The starting design was a 69-residue minibinder built on beta strands, and the model could not place it with confidence on its target, a JAB domain-containing protein from Staphylococcus. All structures and effects described here are unverified predictions from a structural model.

Target sequence: MKEINIVSLQMIKTDTLSYLKNRISNPEDAAEIMRSFIGNSDREHLILICMNSKNEPTHIQTLSIGSINQTVIHPREIFKTAILSNANSIMLGHNHPSGHHTFSRRYQNNSENKRD

Starting design: MKIRHFDLDGRLRVYVEVDEERGEVIVVLESEDGSERIEVIFPAEMVESAEYWYDPDLGMWFADVEFRQ

This is the structural model for those sequences.
Amino acid sequence: MKEINIVSLQMIKTDTLSYLKNRISNPEDAAEIMRSFIGNSDREHLILICMNSKNEPTHIQTLSIGSINQTVIHPREIFKTAILSNANSIMLGHNHPSGHHTFSRRYQNNSENKRD
Amino acid sequence: MKIRHFDLDGRLRVYVEVDEERGEVIVVLESEDGSERIEVIFPAEMVESAEYWYDPDLGMWFADVEFRQ
Repeated sequence: MKEINIVSLQMIKTDTLSYLKNRISNPEDAAEIMRSFIGNSDREHLILICMNSKNEPTHIQTLSIGSINQTVIHPREIFKTAILSNANSIMLGHNHPSGHHTFSRRYQNNSENKRD
Repeated sequence: MKIRHFDLDGRLRVYVEVDEERGEVIVVLESEDGSERIEVIFPAEMVESAEYWYDPDLGMWFADVEFRQ
């Protein structure tokens, strides 16, 4: 006897972030929300924010991250959340753990050395 | 659908590489000295277009990848 699974999909809400402003007008708005979401975590995060067509954030999550020196993110992890949330667009921000930032000078001169 | 990639602190450069041998489009987030590197890898056949740029007002790099369908 052969069987075909009957399934449904759902996204499980695990918490609510009440820090949200009206909408994301620029990347700084997204970064502010992401920093609030991370809090004081000292782990490396790749944060995904799903936005609707009005540029309102609707869903946020941390994607799994490997070691800081080499991390590969499979696109299916991004698209699962994006599709289930009916996202119009995605902001994908990376957070480096605090206290280890190297302050350096880099400007458009570095961009002049980039390949097209 | 479009995905925009950036570093929250504006510290990492963000750019796009194409690996023709593997058929991959790679968004790279990388420190100036290369000691930190993060790769987001997409099969090239799913990518419609990709671009990256420096925003002088924000002082940070962005990369956009637009996907087919």

Within the binder, the replacements F6->R and L8->F decreased predicted affinity for the target. They put a charge in the first strand and a ring in the following loop. Neither design had a reliable pose, so contacts could not explain the result.

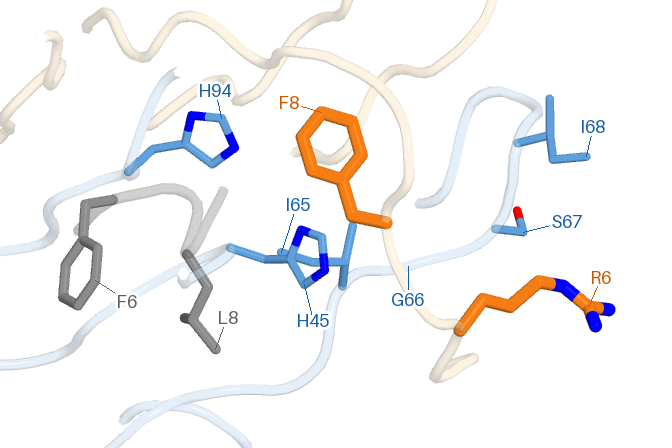
F6->R and L8->F are overlaid near target I68 and H94, with old side chains gray, new ones orange and target residues blue. These views use one predicted model apiece and draw its polar contacts as dashes; a bond that most other predictions lack is treated as absent in the text.

Given M1->I, K2->E and F42->I, the binder was expected to bind worse than the starting design. This candidate reversed a charge early in the first strand and removed a ring from the fourth, and its placement stayed uncertain.

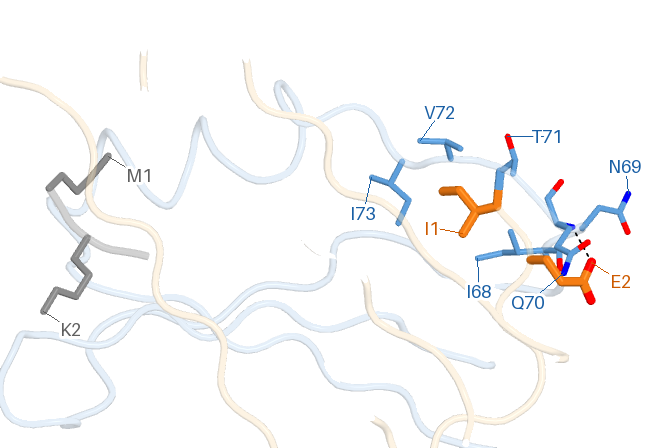
M1->I and K2->E are overlaid near target I68 through I73.

The F6->D, E17->L and F42->S variant, set against the running best, was a weaker binder in the model. Two aromatic side chains became small and polar, and the second strand lost an acid, with no dependable contacts to interpret.

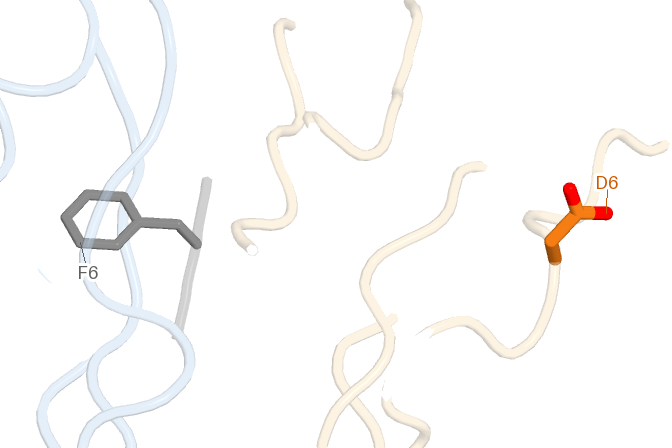
F6->D is overlaid, with no target residue close enough to draw.

Once F6->L, Y15->F, F42->M and F62->I were made, the predicted interaction was undermined. All four new side chains were hydrophobic and lay in strands, but the candidate still found no clear site.

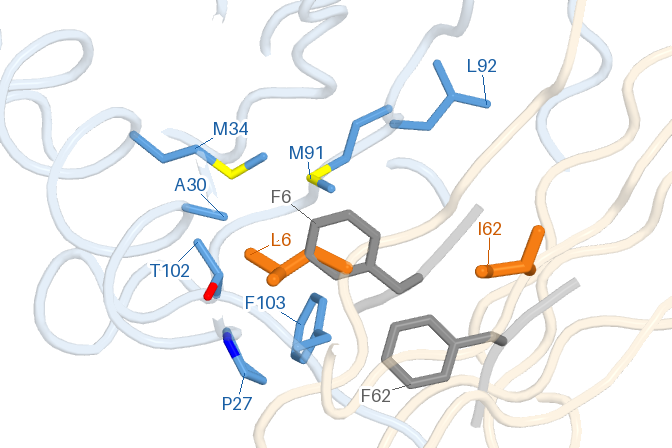
F6->L and F62->I are shown with target P27, M34, M91 and L92.

V40->A and I41->V likely left complex formation about the same. Trimming these neighbours in the fourth strand did not settle the pose, and neither replacement was kept.

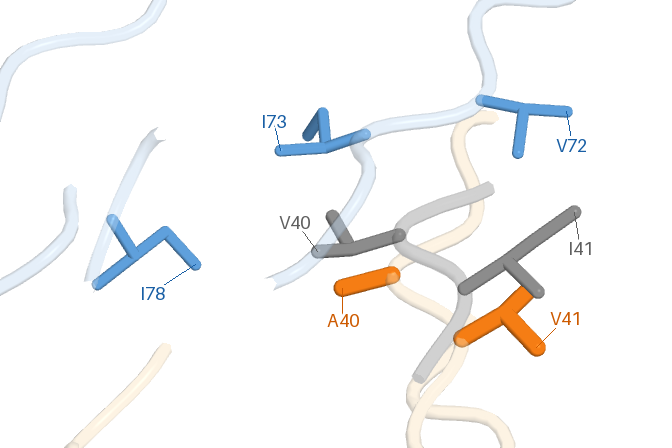
V40->A and I41->V are shown with target V72, I73 and I78.

Within the binder, K2->R, H5->L, L8->F and Y52->E did not appreciably alter predicted affinity. These changes to the first strand, its loop and the fifth strand left the placement unresolved, and the starting design remained the running best.

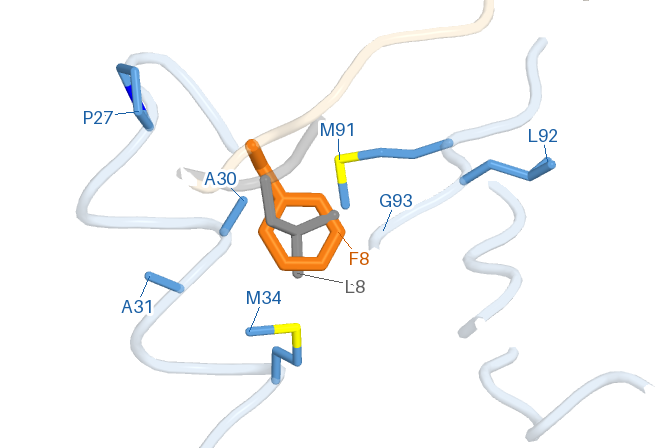
L8->F is overlaid near target A31, M34 and G93.

Given L8->I, L12->W, R13->E and V40->I, the binder was expected to bind better, and this candidate became the running best. It now had a defined pose. Binder I8 nestled against target helix residues A31, M34 and R35 and strand residues G93 to N95, while its backbone hydrogen-bonded to target R35 and the backbone of H94.

In the same binder loop, W12 lay against target H94 and H96. The fourth strand's I40 met target I73, whereas the second strand's E13 made no lasting contact. The three hydrophobic replacements plausibly anchored the pose by fitting these surfaces better, though none was tested alone.

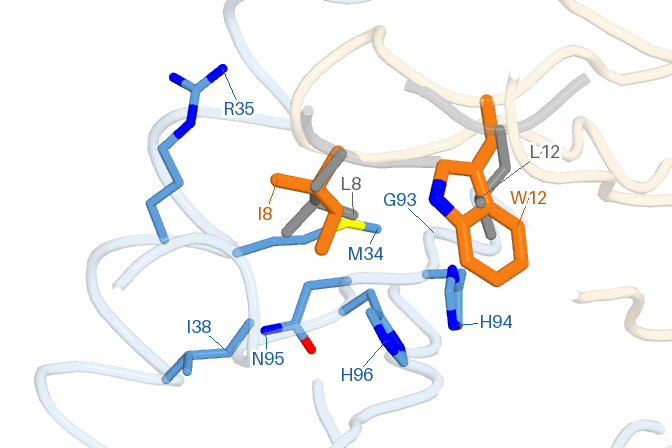
L8->I and L12->W are shown with target M34, R35, H94 and H96.

The I8->F and W12->F variant, set against the running best, was a roughly equivalent binder in the model and was not kept. Binder F8 retained the isoleucine's contacts and also reached target I38, while F12 still covered both target histidines. Binder D9 traded its salt bridge to target R35 for contacts with N95 and H96. Both loop positions seemed to tolerate a change of hydrophobic shape.

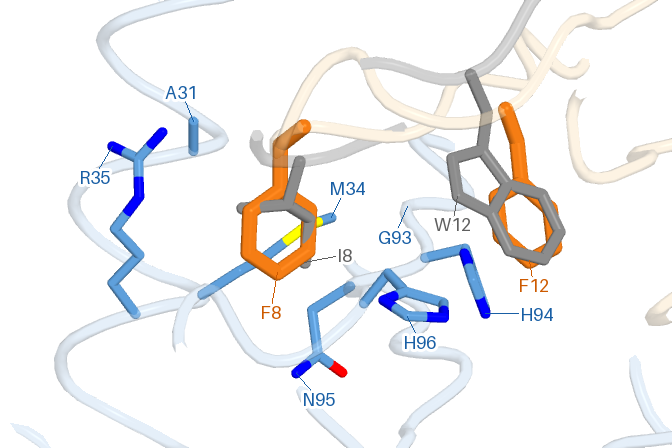
I8->F and W12->F are shown with target M34, R35, H94 and H96.

Once I3->L, R4->Q and E39->M were made, the predicted interaction was severely undermined. Binder I3 had rested on target I78, I90 and L92. Binder R4 had touched target M91 and paired its backbone with I90 and L92, as binder E39 had with target T71 and I73. The candidate lost its defined pose. Strand pairing may depend on the supporting side chains, but no single replacement could be blamed.

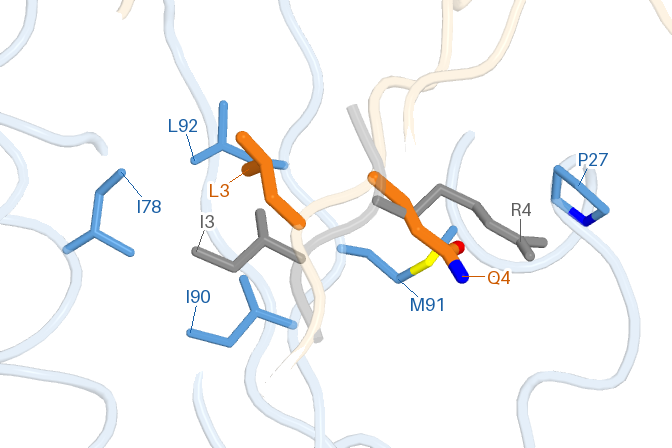
I3->L and R4->Q are laid onto the earlier pose beside target I78, I90, M91 and L92.

K2->R and H5->F likely favored complex formation, and both were carried forward. Binder position 2 kept its backbone hydrogen bond to target I90, and position 5 stayed against target L92. Phenylalanine may suit that leucine better than the more polar histidine, although the unchanged contacts did not explain the gain.

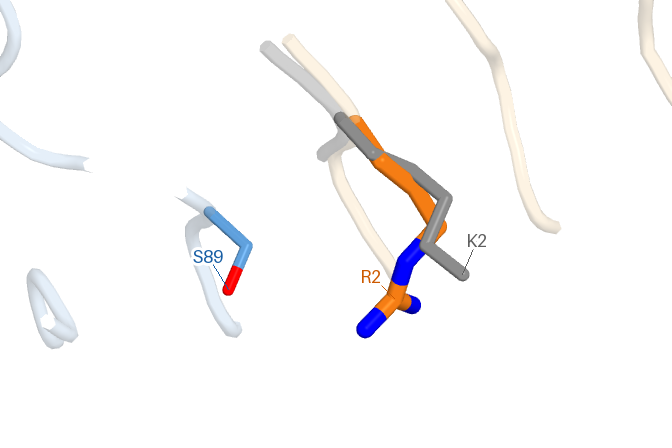
K2->R is shown with target S89.

Within the binder, G34->Y, I38->Y and F42->R sharply decreased predicted affinity, and the pose became uncertain. In the binder's fourth strand, I38 had contacted target I68 and H94, and F42 had covered target P75 and F79. Binder G34, in a loop, had no steady partner. Crowding at position 38 or a charge against the nonpolar patch could have been responsible, as could losing the flexible glycine.

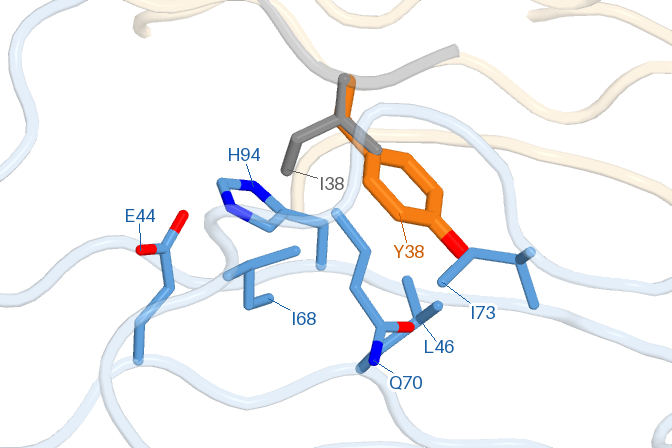
I38->Y is laid onto the earlier pose beside target L46, I68, I73 and H94.

Given F6->I, S35->W and I40->L, the binder was expected to bind much worse. Binder F6 had spanned target M34, M91, L92 and G93, but isoleucine packed only against M91, though the backbone hydrogen bonds survived. Binder position 40 shifted from target I73 to L92 and Y107, binder W35 found no stable contact, and binder D9 exchanged its salt bridge for a hydrogen bond to target H96. Losing the ring's broad packing was a plausible cause.

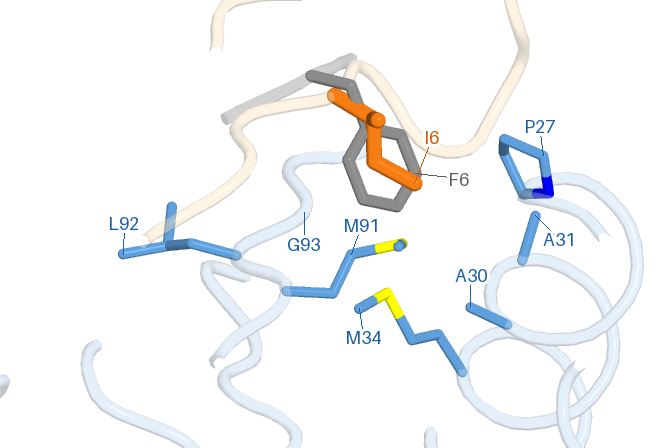
F6->I is shown with target M34, M91, L92 and G93.

The L29->F and A50->P variant was a stronger predicted binder than the running best, and took its place. In the third strand, binder L29 had touched only target H94, while phenylalanine reached L92 too. Binder I40 also gained contact with target L92, suggesting a more fully packed interface. Binder loop position 50 had no steady contact before or after, though proline could have helped by stiffening the loop.

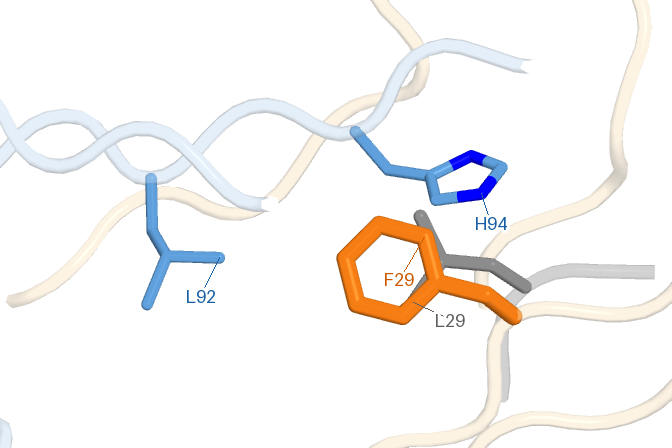
L29->F is shown with target L92 and H94.

Once R2->K, W12->Q, E36->Q and L58->K were made, the modelled interaction was undermined. Binder Q36 lost the glutamate's hydrogen bond to target H96, and binder K58 only grazed target P27, where leucine had packed. Binder Q12 gained hydrogen bonds to target H94, but binder D7 lost its own, while position 2 kept its backbone pairing. The new polar contacts apparently did not repay these losses.

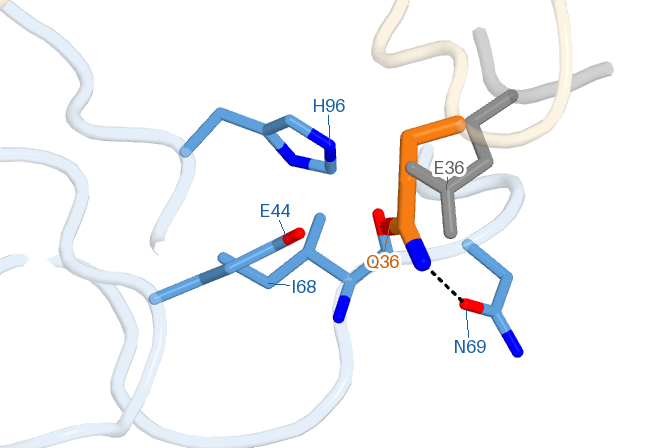
E36->Q is shown with target E44, I68, N69 and H96.

F6->M, E32->L and I41->S likely disfavored complex formation, by a large margin. Binder M6 reached target A30 but gave up packing against A31, L92 and G93. Binder S41 lost the isoleucine's contact with target V72, and binder loop position 32 lost a backbone hydrogen bond to target R106. Thinner hydrophobic packing along both pairing strands may have outweighed new hydrogen bonds to target H96.

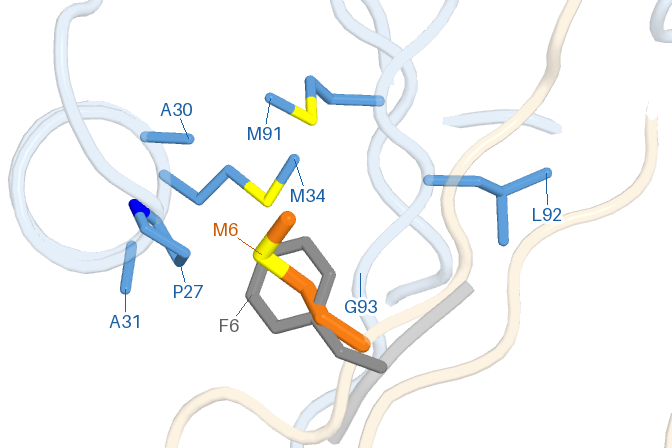
F6->M is shown with target A30, A31, M34, M91 and L92.

Within the binder, R11->E, E39->Q and F62->N increased predicted affinity, and all three were kept. Binder R11 had contacted target H100 from its loop, whereas E11 only brushed target H96. Binder Q39 preserved the backbone pairing, and N62 in the sixth strand largely withdrew from target P27. Meanwhile binder F6 gained target P27 and A30, and binder F29 gained target L46. The benefit may therefore have been indirect, since the replaced residues' own contacts did not explain it.

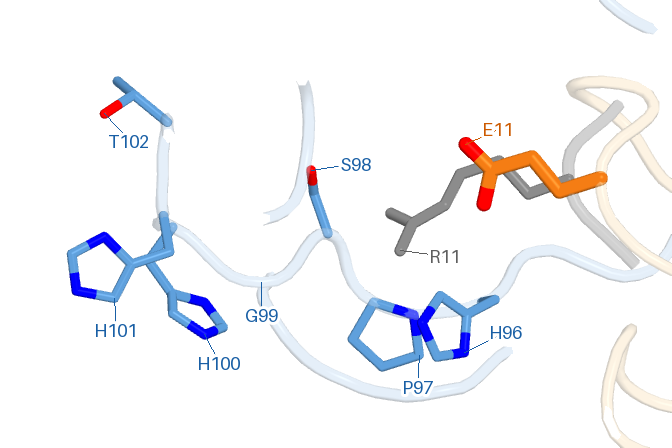
R11->E is shown with target H96 through T102.

That candidate was the best overall, with a confidently modelled interface and far better predicted binding than the start. It carried K2->R, H5->F, L8->I, R11->E, L12->W, R13->E, L29->F, E39->Q, V40->I, A50->P and F62->N.

Final design: MRIRFFDIDGEWEVYVEVDEERGEVIVVFESEDGSERIQIIFPAEMVESPEYWYDPDLGMWNADVEFRQ

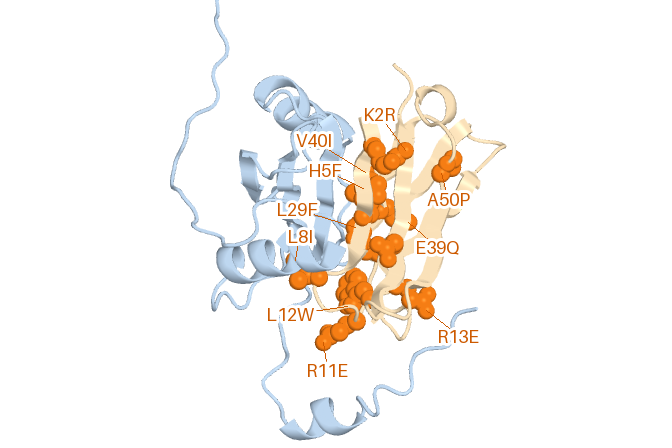
The final complex is shown with the target pale blue, the binder pale orange and side chains that differ from the start as orange spheres.

The predictions favored a binder that paired two strands with the target: positions 2, 4 and 6 along target I90, L92 and H94, and position 39 along target T71 and I73. Around that backbone they favored hydrophobic packing. Binder F6 and an isoleucine or phenylalanine at 8 met the target helix around M34, an aromatic at 12 covered target H94 and H96, and binder F5 and F29 lay against target L92. Binder isoleucines 38, 40 and 41 followed the target from I68 to I73, and binder F42 covered target P75 and F79. In the final design, binder D7 and D9 added polar links to target H94 and R35, respectively.

Every candidate that replaced binder F6 or F42 was predicted to bind worse, as were those that put polar side chains at 12, 41 or 58, or tyrosine at 38. These were the changes to avoid, although replacements always came in groups, so each single-position preference remained an inference.